Stepwise replacements in a nanobody against a tetratricopeptide repeat protein

The starting design was a 121-residue nanobody (VHH), modelled against a largely helical surface of a tetratricopeptide repeat domain-containing protein from Candidatus Nitrosotalea okcheonensis. All structures and outcomes here came from computation, and no affinity was measured.

Target sequence, possibly one domain of the protein: MRLEQEFIKLNENTVELLSNKGSILAEKYGKISEALVCYNNALEINPDYVNALIGKGSCLATFGETKTAILFYNEALKIDPRNVDALIGKG

Starting nanobody sequence: QVQLVESGGGSVQAGGSLRLSCAASGVISSISIVGWFRQAPGKQREFVAAISAKSDETYYADSVKGRFTITRDNAKNTMYLQMDSLKPEDTAVYYCNAKLWRRGFYFYDYWGQGTQVTVSS

Modelled complex:
């Protein structure tokens, strides 16, 4: 039980770290391809992590992959229906 | 509050070249990505090329790779699209695009008014 809880906590921290790294790479450093890798790695651990779904959608939209980007924004909205960033990304 | 002004469109024979320019003004410090989309009559707007304002990484649609080159001149806040080996299929209105990112996410687009490119057989 305690070891299992430690692995769950570690995974949650890792997902957040990967998603935050992706966001910094994209916004601060303009490295969209590297950001996409970070978001993908976060989603491999937690496929429902809202910020990584939105981040991936934003990267794909930058590459003109608009239909695929909308799929990820919609997945984020299923989890958090009032997410403003996902709604803006679809618009 | 970003304004984008395109120039350089026109008519050219197949195999020819054109160079598009997009000058950005206003509150431009938050722009992360600038690029080009195009729309032919009766078709959906499609991605052409983009360049990161901060890393100079470039991205191209498969249909234009090897023929088009996107560059930036940071001193002039201007982006260029060199279009070589033009084909009739490249005929479209070309739109300059700027993406603002906030909190690590795409937040908003700004668009130019478009410039017509016509490629004759």
């Amino acid at each position: 039980m305690r070891l299992e809880q430690e692995f769950i906590k570690l995974n949650e921290n890792t997902v957040e770290l990967l998603s935050n790294k992706g966001s910094i790479l994209a916004e601060k450093y303009g490295k969209i391809s590297e950001a996409l890798v970070c978001y993908n790695n976060a989603l491999e651990i937690n496929p429902d992590y809202v910020n990584a779904l939105i981040g991936k959608g934003s990267c794909l939209a930058t590459f003109g992959e608009t239909k695929t980007a909308i799929l990820f924004y919609n997945e984020a909205l299923k989890i958090d229906p009032r997410n403003v960033d996902a709604l803006i990304g679809k618009g | 509050q970003v304004q984008l002004v395109e120039s350089g469109g026109g008519s050219v024979q197949a195999g020819g070249s054109l160079r598009l320019s997009c000058a950005a003004s206003g509150v431009i410090s938050s722009i992360s990505i600038v690029g080009w989309f195009r729309q032919a009559p009766g078709k959906q707007r499609e991605f052409v090329a983009a360049i990161s304002a901060k890393s100079d990484e470039t991205y191209y649609a498969d249909s234009v790779k090897g023929r088009f080159t996107i560059t930036r001149d940071n001193a002039k806040n201007t982006m260029y699209l060199q279009m070589d080996s033009l084909k009739p299929e490249d005929t479209a209105v070309y739109y300059c695009n700027a993406k603002l990112w906030r909190r690590g996410f795409y937040f908003y687009d700004y668009w130019g008014q478009g410039t017509q490119v016509t490629v004759s057989s």

Residues were numbered sequentially along each chain, without an antibody scheme. In CDR3, Trp101 lay against target Ala26, Glu27, Ile32, Ser58 and Cys59, while residues 103 to 107 added backbone hydrogen bonds and aromatic packing. CDR2 hydrogen-bonded to the target backbone around the Gly30 loop. Ile33 of CDR1 met target Ile32 and Thr62, and framework Phe47 rested on target Phe63 and Gly64. Each step modified the best design so far, called the parent sequence, and was compared with it.

In step 1, the CDR3 replacements Arg103→His and Tyr106→Asp were predicted to diminish binding greatly. Arg103 had formed a salt bridge with target Asp85, and Tyr106 had lain against target Ser58. The variant could not be placed reliably. Removing a positive charge and adding a negative one near an acidic residue may have been unfavorable, but neither replacement was isolated.

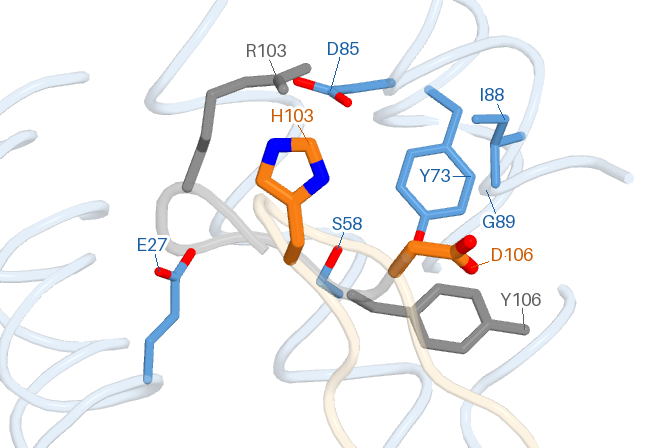
Arg103→His and Tyr106→Asp near target Glu27, Ser58 and Asp85, with old side chains gray, new ones orange and target residues blue. Here and below, any dashes link polar atoms that lie close in one sampled model; the text follows the consensus of the predictions, so the two can differ.

Step 2 combined Glu57→Trp in CDR2 with Gly104→Gln in CDR3 and was predicted to be strongly deleterious. Glu57 had sat near the like-charged target Glu34, and the Gly104 backbone had hydrogen-bonded to target Glu27 and Tyr39. No dependable binding geometry emerged, possibly because of added bulk at either site.

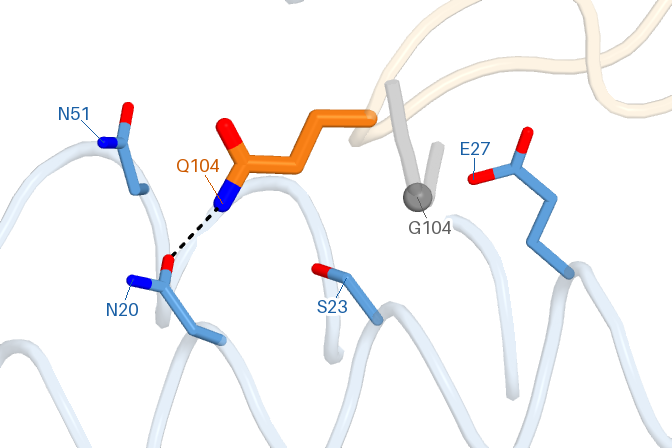
Gly104→Gln with target Ser23, Glu27 and Asn51.

In step 3, Ile33→Val in CDR1 and Phe105→Gly in CDR3 were predicted to boost binding greatly. Val33 still touched target Ile32 and Thr62. Position 105 exchanged ring packing against target Asn51, Ile54, Gly55 and Asp85 for a backbone hydrogen bond to target Ser58. Binder Glu57 gained hydrogen bonds to target Ile32 and Ser33, while Gly104 lost its bond to target Glu27. Smaller residues may have let the nanobody settle differently, although their contributions could not be separated. Both entered the parent sequence.

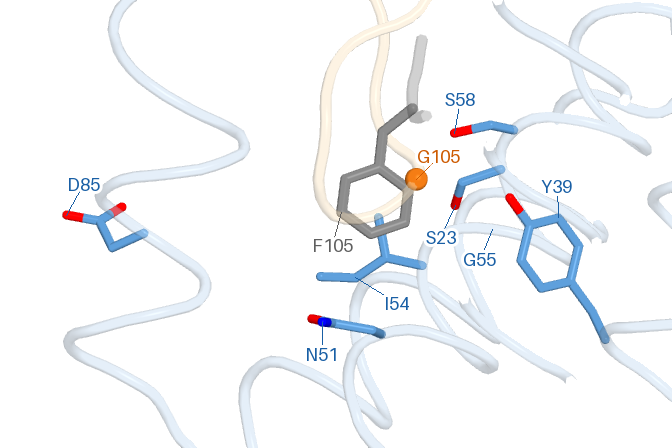
Phe105→Gly with target Asn51, Ile54, Gly55 and Ser58.

The CDR3 pair Arg102→Ile and Gly105→Asp, in step 4, was predicted to be highly deleterious. Neither residue at 102 made a persistent contact. Asp105 kept the bond to target Ser58 and reached target Ser23 and Ile54, but binder Glu57 lost its backbone partners, target Ile32 and Ser33. Local gains may therefore have come at the expense of the CDR2 fit.

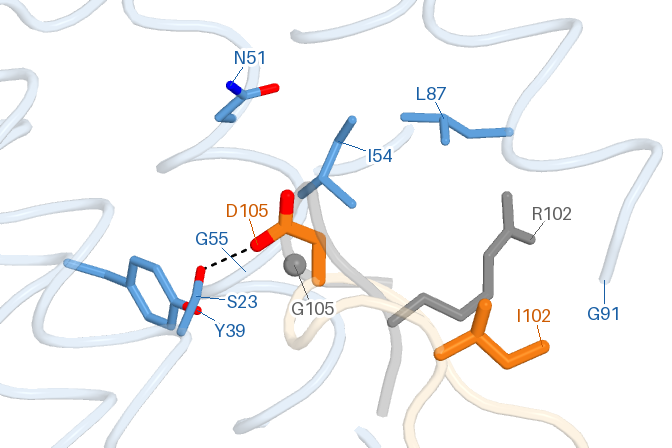
Arg102→Ile and Gly105→Asp with target Ser23, Tyr39 and Ile54.

Step 5, Tyr106→Phe in CDR3, was predicted to diminish binding. Without its hydroxyl, the ring left target Leu87 for target Ile54, Asp85 and Ile88. A wholly nonpolar ring may have been less suited to this partly charged surface.

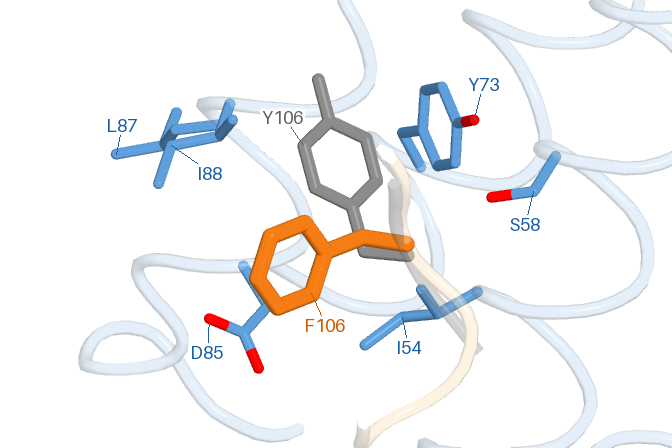
Tyr106→Phe with target Ile54, Asp85, Leu87 and Ile88.

Step 6 introduced Ser32→Thr in CDR1 and Ser55→Asp in CDR2, which were predicted to diminish binding sharply. Position 32 only grazed the target in either form. Asp55 traded a hydrogen bond to the target Gly30 backbone for a salt bridge with target Lys31, and binder Lys54 and Glu57 lost bonds to the backbone of target Glu27 and Ile32, respectively. The new charge pair apparently could not compensate.

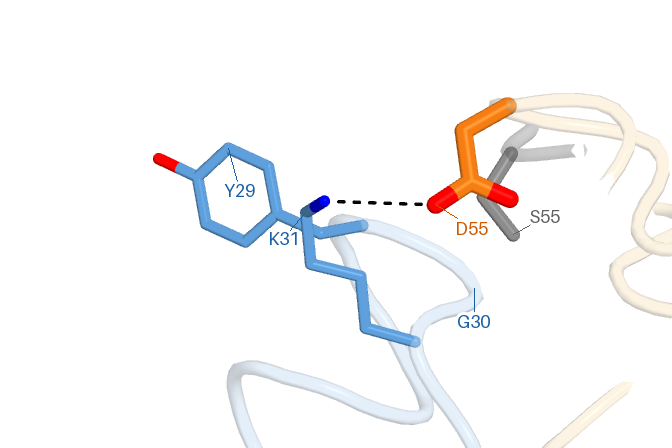
Ser55→Asp with target Tyr29, Gly30 and Lys31.

Lys54→Arg in CDR2, at step 7, was predicted to be strongly deleterious. Arginine preserved the bond to the target Glu27 backbone and the contact with target Tyr29, and also reached target Lys28. Binder Glu57 lost its packing against target Ser33, but these small changes did not explain so large an effect.

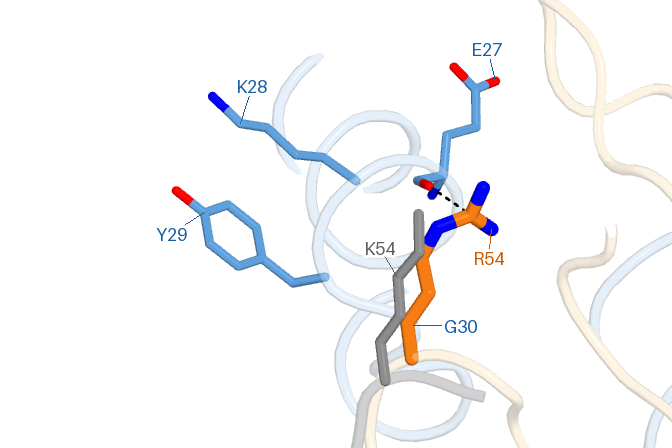
Lys54→Arg with target Glu27, Lys28 and Tyr29.

In step 8, Gly104→Asn and Tyr106→Ile in CDR3 were predicted to diminish binding. Position 104 continued to brush the target only lightly, while position 106 moved from target Leu87 to target Ile54 and Ile88. A similar shift had accompanied Phe106, suggesting a preference for tyrosine, though losing the flexibility of glycine could also have mattered.

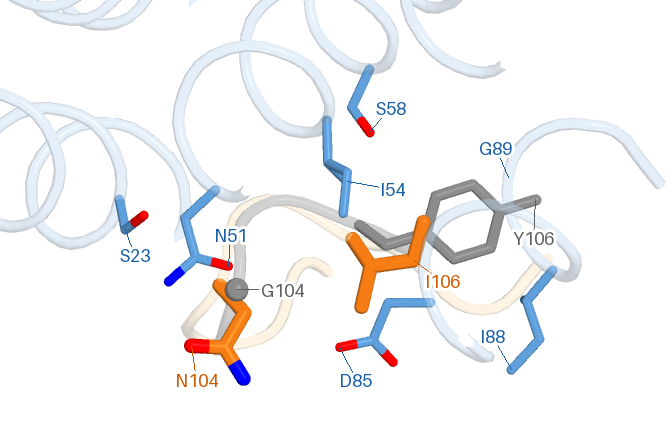
Gly104→Asn and Tyr106→Ile with target Asn51, Ile54 and Ile88.

Step 9 made the CDR3 replacement Trp101→Tyr, predicted to be severely deleterious. Tryptophan had spanned target Ala26, Glu27, Ile32, Ser58 and Cys59, whereas the variant had no trustworthy placement. A smaller ring tipped with a polar hydroxyl probably matched this partly hydrophobic patch poorly.

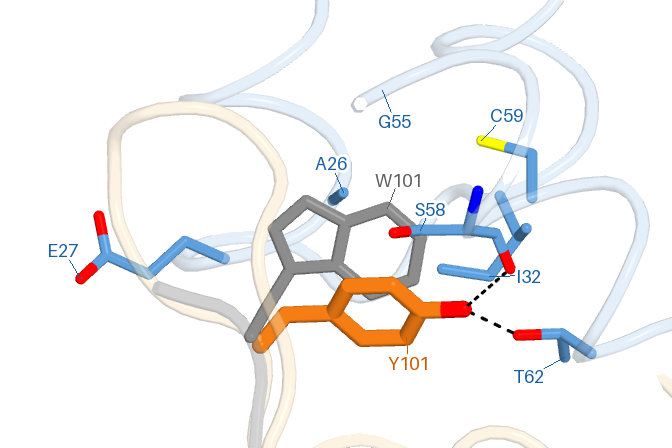
Trp101→Tyr with target Ala26, Ile32, Ser58 and Cys59.

At step 10, Arg102→Pro in CDR3 was predicted to diminish binding greatly. Arginine had made no lasting contact, and proline merely skimmed target Glu27. However, binder Phe107 shifted from target Ala61 to Thr62, and binder Val33 and Glu57 each lost some packing. Proline restricts the backbone and may have distorted the loop beside binder Trp101.

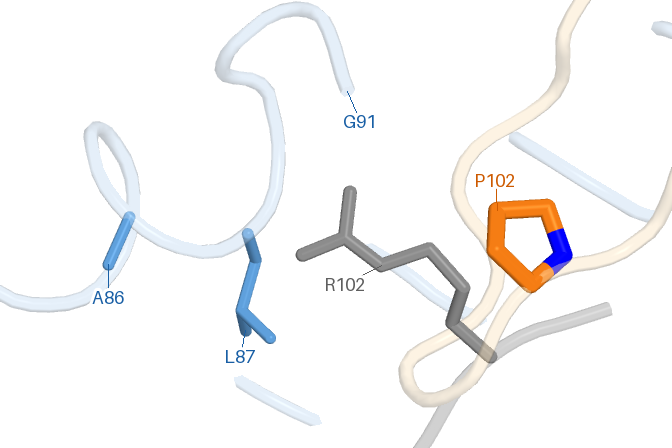
Arg102→Pro with target Ala86, Leu87 and Gly91.

Tyr108→Leu in CDR3, at step 11, was predicted to be neutral. Packing against target Gly91 gave way to a glancing contact with target Ile88, and binder Tyr106 picked up target Asp85. The aromatic ring at 108 seemed dispensable, but the replacement was not carried forward.

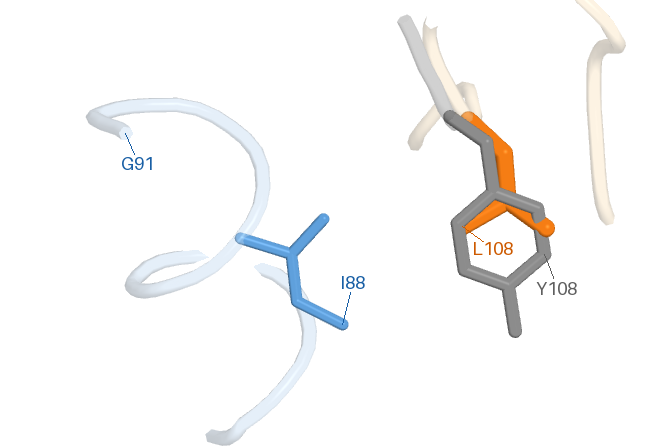
Tyr108→Leu with target Ile88 and Gly91.

In step 12, Ser52→Ala in CDR2 was predicted to be highly deleterious. Alanine stayed against target Gly30 but lacked the hydroxyl that had hydrogen-bonded to its backbone. Binder Val33 also lost packing against target Ile32, as did Glu57 against target Ser33. The serine plausibly helped align the neighboring contacts.

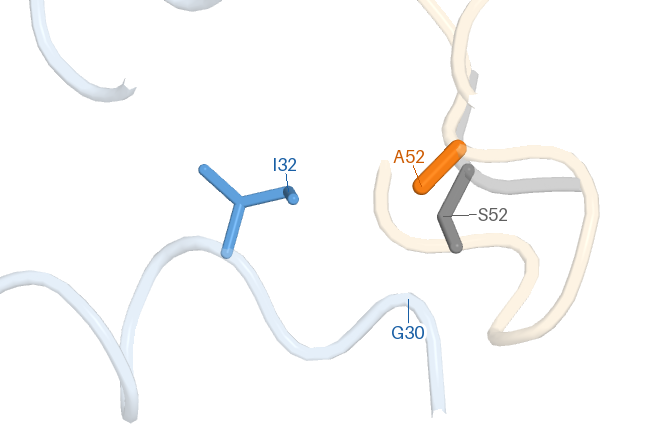
Ser52→Ala with target Gly30 and Ile32.

Step 13, Glu57→Met in CDR2, was predicted to diminish binding. Methionine retained contact with target Lys31 but lost the hydrogen bonds to the backbone of target Ile32 and Ser33 and to the latter's side chain. Binder Lys54 and Ser55 also lost their hydrogen bonds, although binder Ser32 gained one. The site appeared to favor a carboxylate, a much better acceptor than methionine's sulfur.

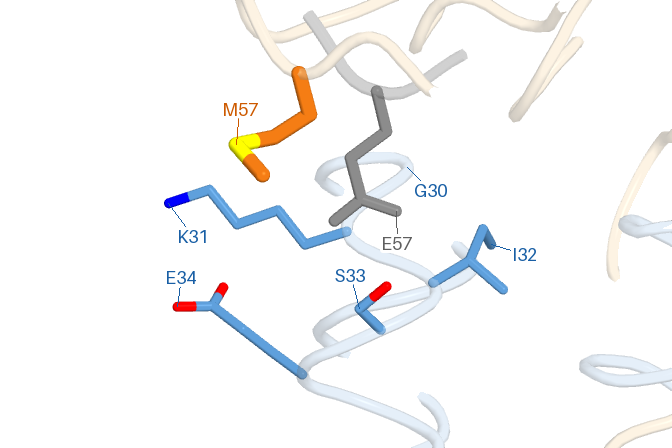
Glu57→Met with target Lys31, Ile32 and Ser33.

At step 14, Phe107→Ala in CDR3 was predicted to be beneficial. Phenylalanine had rested against target Ser58 and Ala61; alanine kept the former contact and added a backbone hydrogen bond to that serine. Binder Lys99 now reached target Ala61, and Trp101 hydrogen-bonded to target Tyr39. Removing the ring may have allowed the loop to approach the helical surface more closely. Ala107 joined Val33 and Gly105 in the parent sequence.

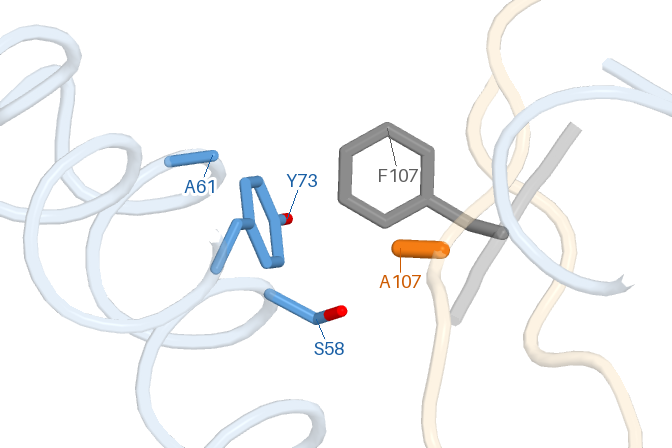
Phe107→Ala with target Ser58, Ala61 and Tyr73.

Step 15 paired Lys54→Arg in CDR2 with Lys99→Val in CDR3 and was predicted to diminish binding sharply. Lys54 had engaged target Glu27 and Tyr29, and Lys99 had lain along target Ala61 and Thr62. The new complex could not be modelled with confidence. Valine may have lacked lysine's reach, but Arg54 had already been unfavorable alone.

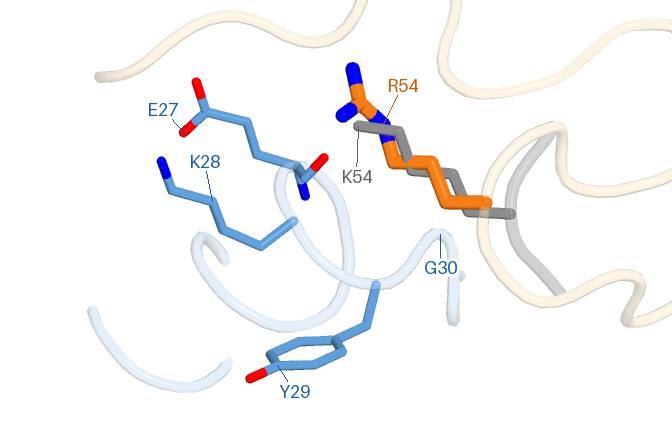
Lys54→Arg with target residues Glu27 to Gly30.

In step 16, Glu57→Asp in CDR2 and Asp109→Met in CDR3 were predicted to be strongly deleterious. Position 109 had no stable target partner before or after. Asp57 lost glutamate's hydrogen bonds and sat near target Glu34. The shorter side chain probably left charge repulsion uncompensated, although an indirect effect of Met109 could not be excluded.

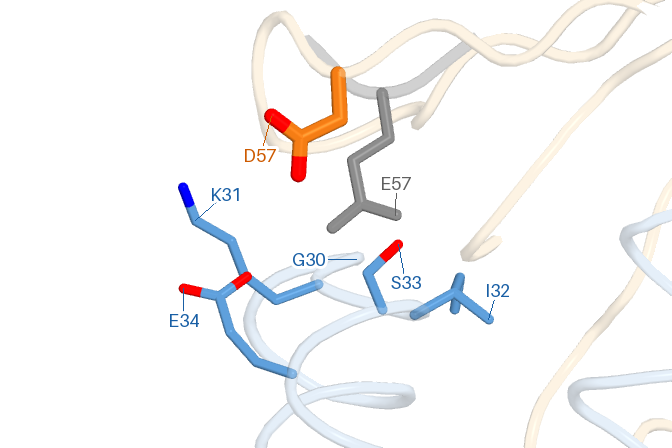
Glu57→Asp with target Ile32, Ser33 and Glu34.

Step 17 applied Lys54→Arg alone to the updated parent sequence, where it was predicted to diminish binding. Contacts with target Glu27 and Tyr29 persisted, while binder Glu57 lost packing against target Ile32. As in step 7, arginine may have disturbed nearby CDR2 packing, but the cause remained unclear.

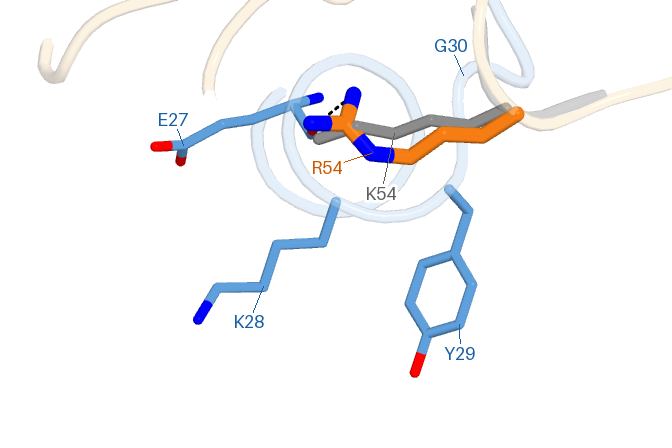
Lys54→Arg beside target Glu27, Lys28, Tyr29 and Gly30.

Trp101→Phe in CDR3, at step 18, was predicted to be deleterious. Phenylalanine covered the same target residues but, lacking the indole NH, lost the hydrogen bond to target Tyr39. Binder Glu57 and Tyr106 also lost some packing. Together with step 9, this suggested that both the shape of tryptophan and the placement of its donor mattered.

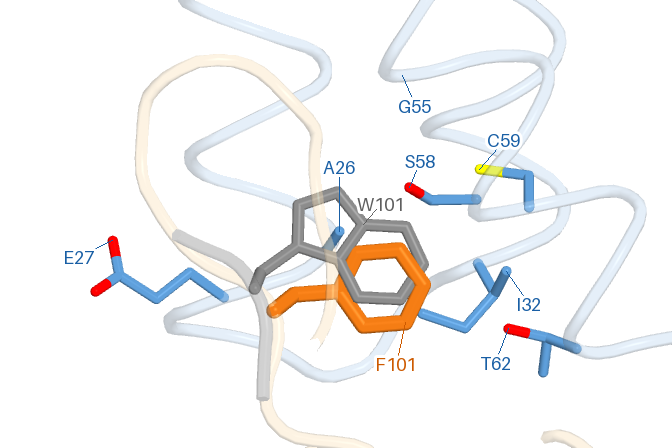
Trp101→Phe with target Ala26, Glu27, Ile32 and Cys59.

The best design overall arose in step 14 and carried Ile33→Val, Phe105→Gly and Phe107→Ala. Its interface was modelled with confidence, and these replacements together were predicted to boost binding greatly over the starting design.

Final nanobody sequence: QVQLVESGGGSVQAGGSLRLSCAASGVISSISVVGWFRQAPGKQREFVAAISAKSDETYYADSVKGRFTITRDNAKNTMYLQMDSLKPEDTAVYYCNAKLWRRGGYAYDYWGQGTQVTVSS

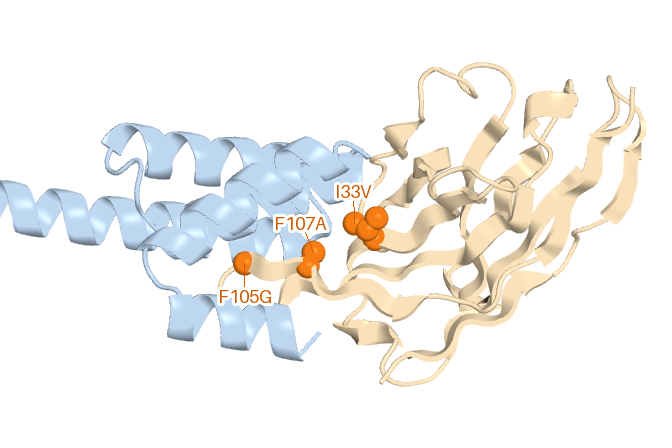
The final complex, with the target pale blue, the binder pale orange and side chains that differ from the start as orange spheres.

Overall, the predictions favored a binder with closely matched polar groups in CDR2: serines at 52 and 55 for the target Gly30 backbone, lysine rather than arginine at 54, and glutamate at 57, long enough to hydrogen-bond to target Ile32 and Ser33. In CDR3 they favored tryptophan at 101, tyrosine at 106, and small residues at 105 and 107 whose backbones could reach target Ser58, although Gly105 was introduced only alongside Val33. Binder Val33, Phe47, Tyr59 and Lys99 supplied the surrounding packing, and position 108 tolerated leucine. The predictions disfavored proline at 102, smaller rings at 101, and removal of the hydrogen-bonding groups at 52 and 57. Variants that gained local contacts while loosening the CDR2 network were also consistently predicted to bind less well.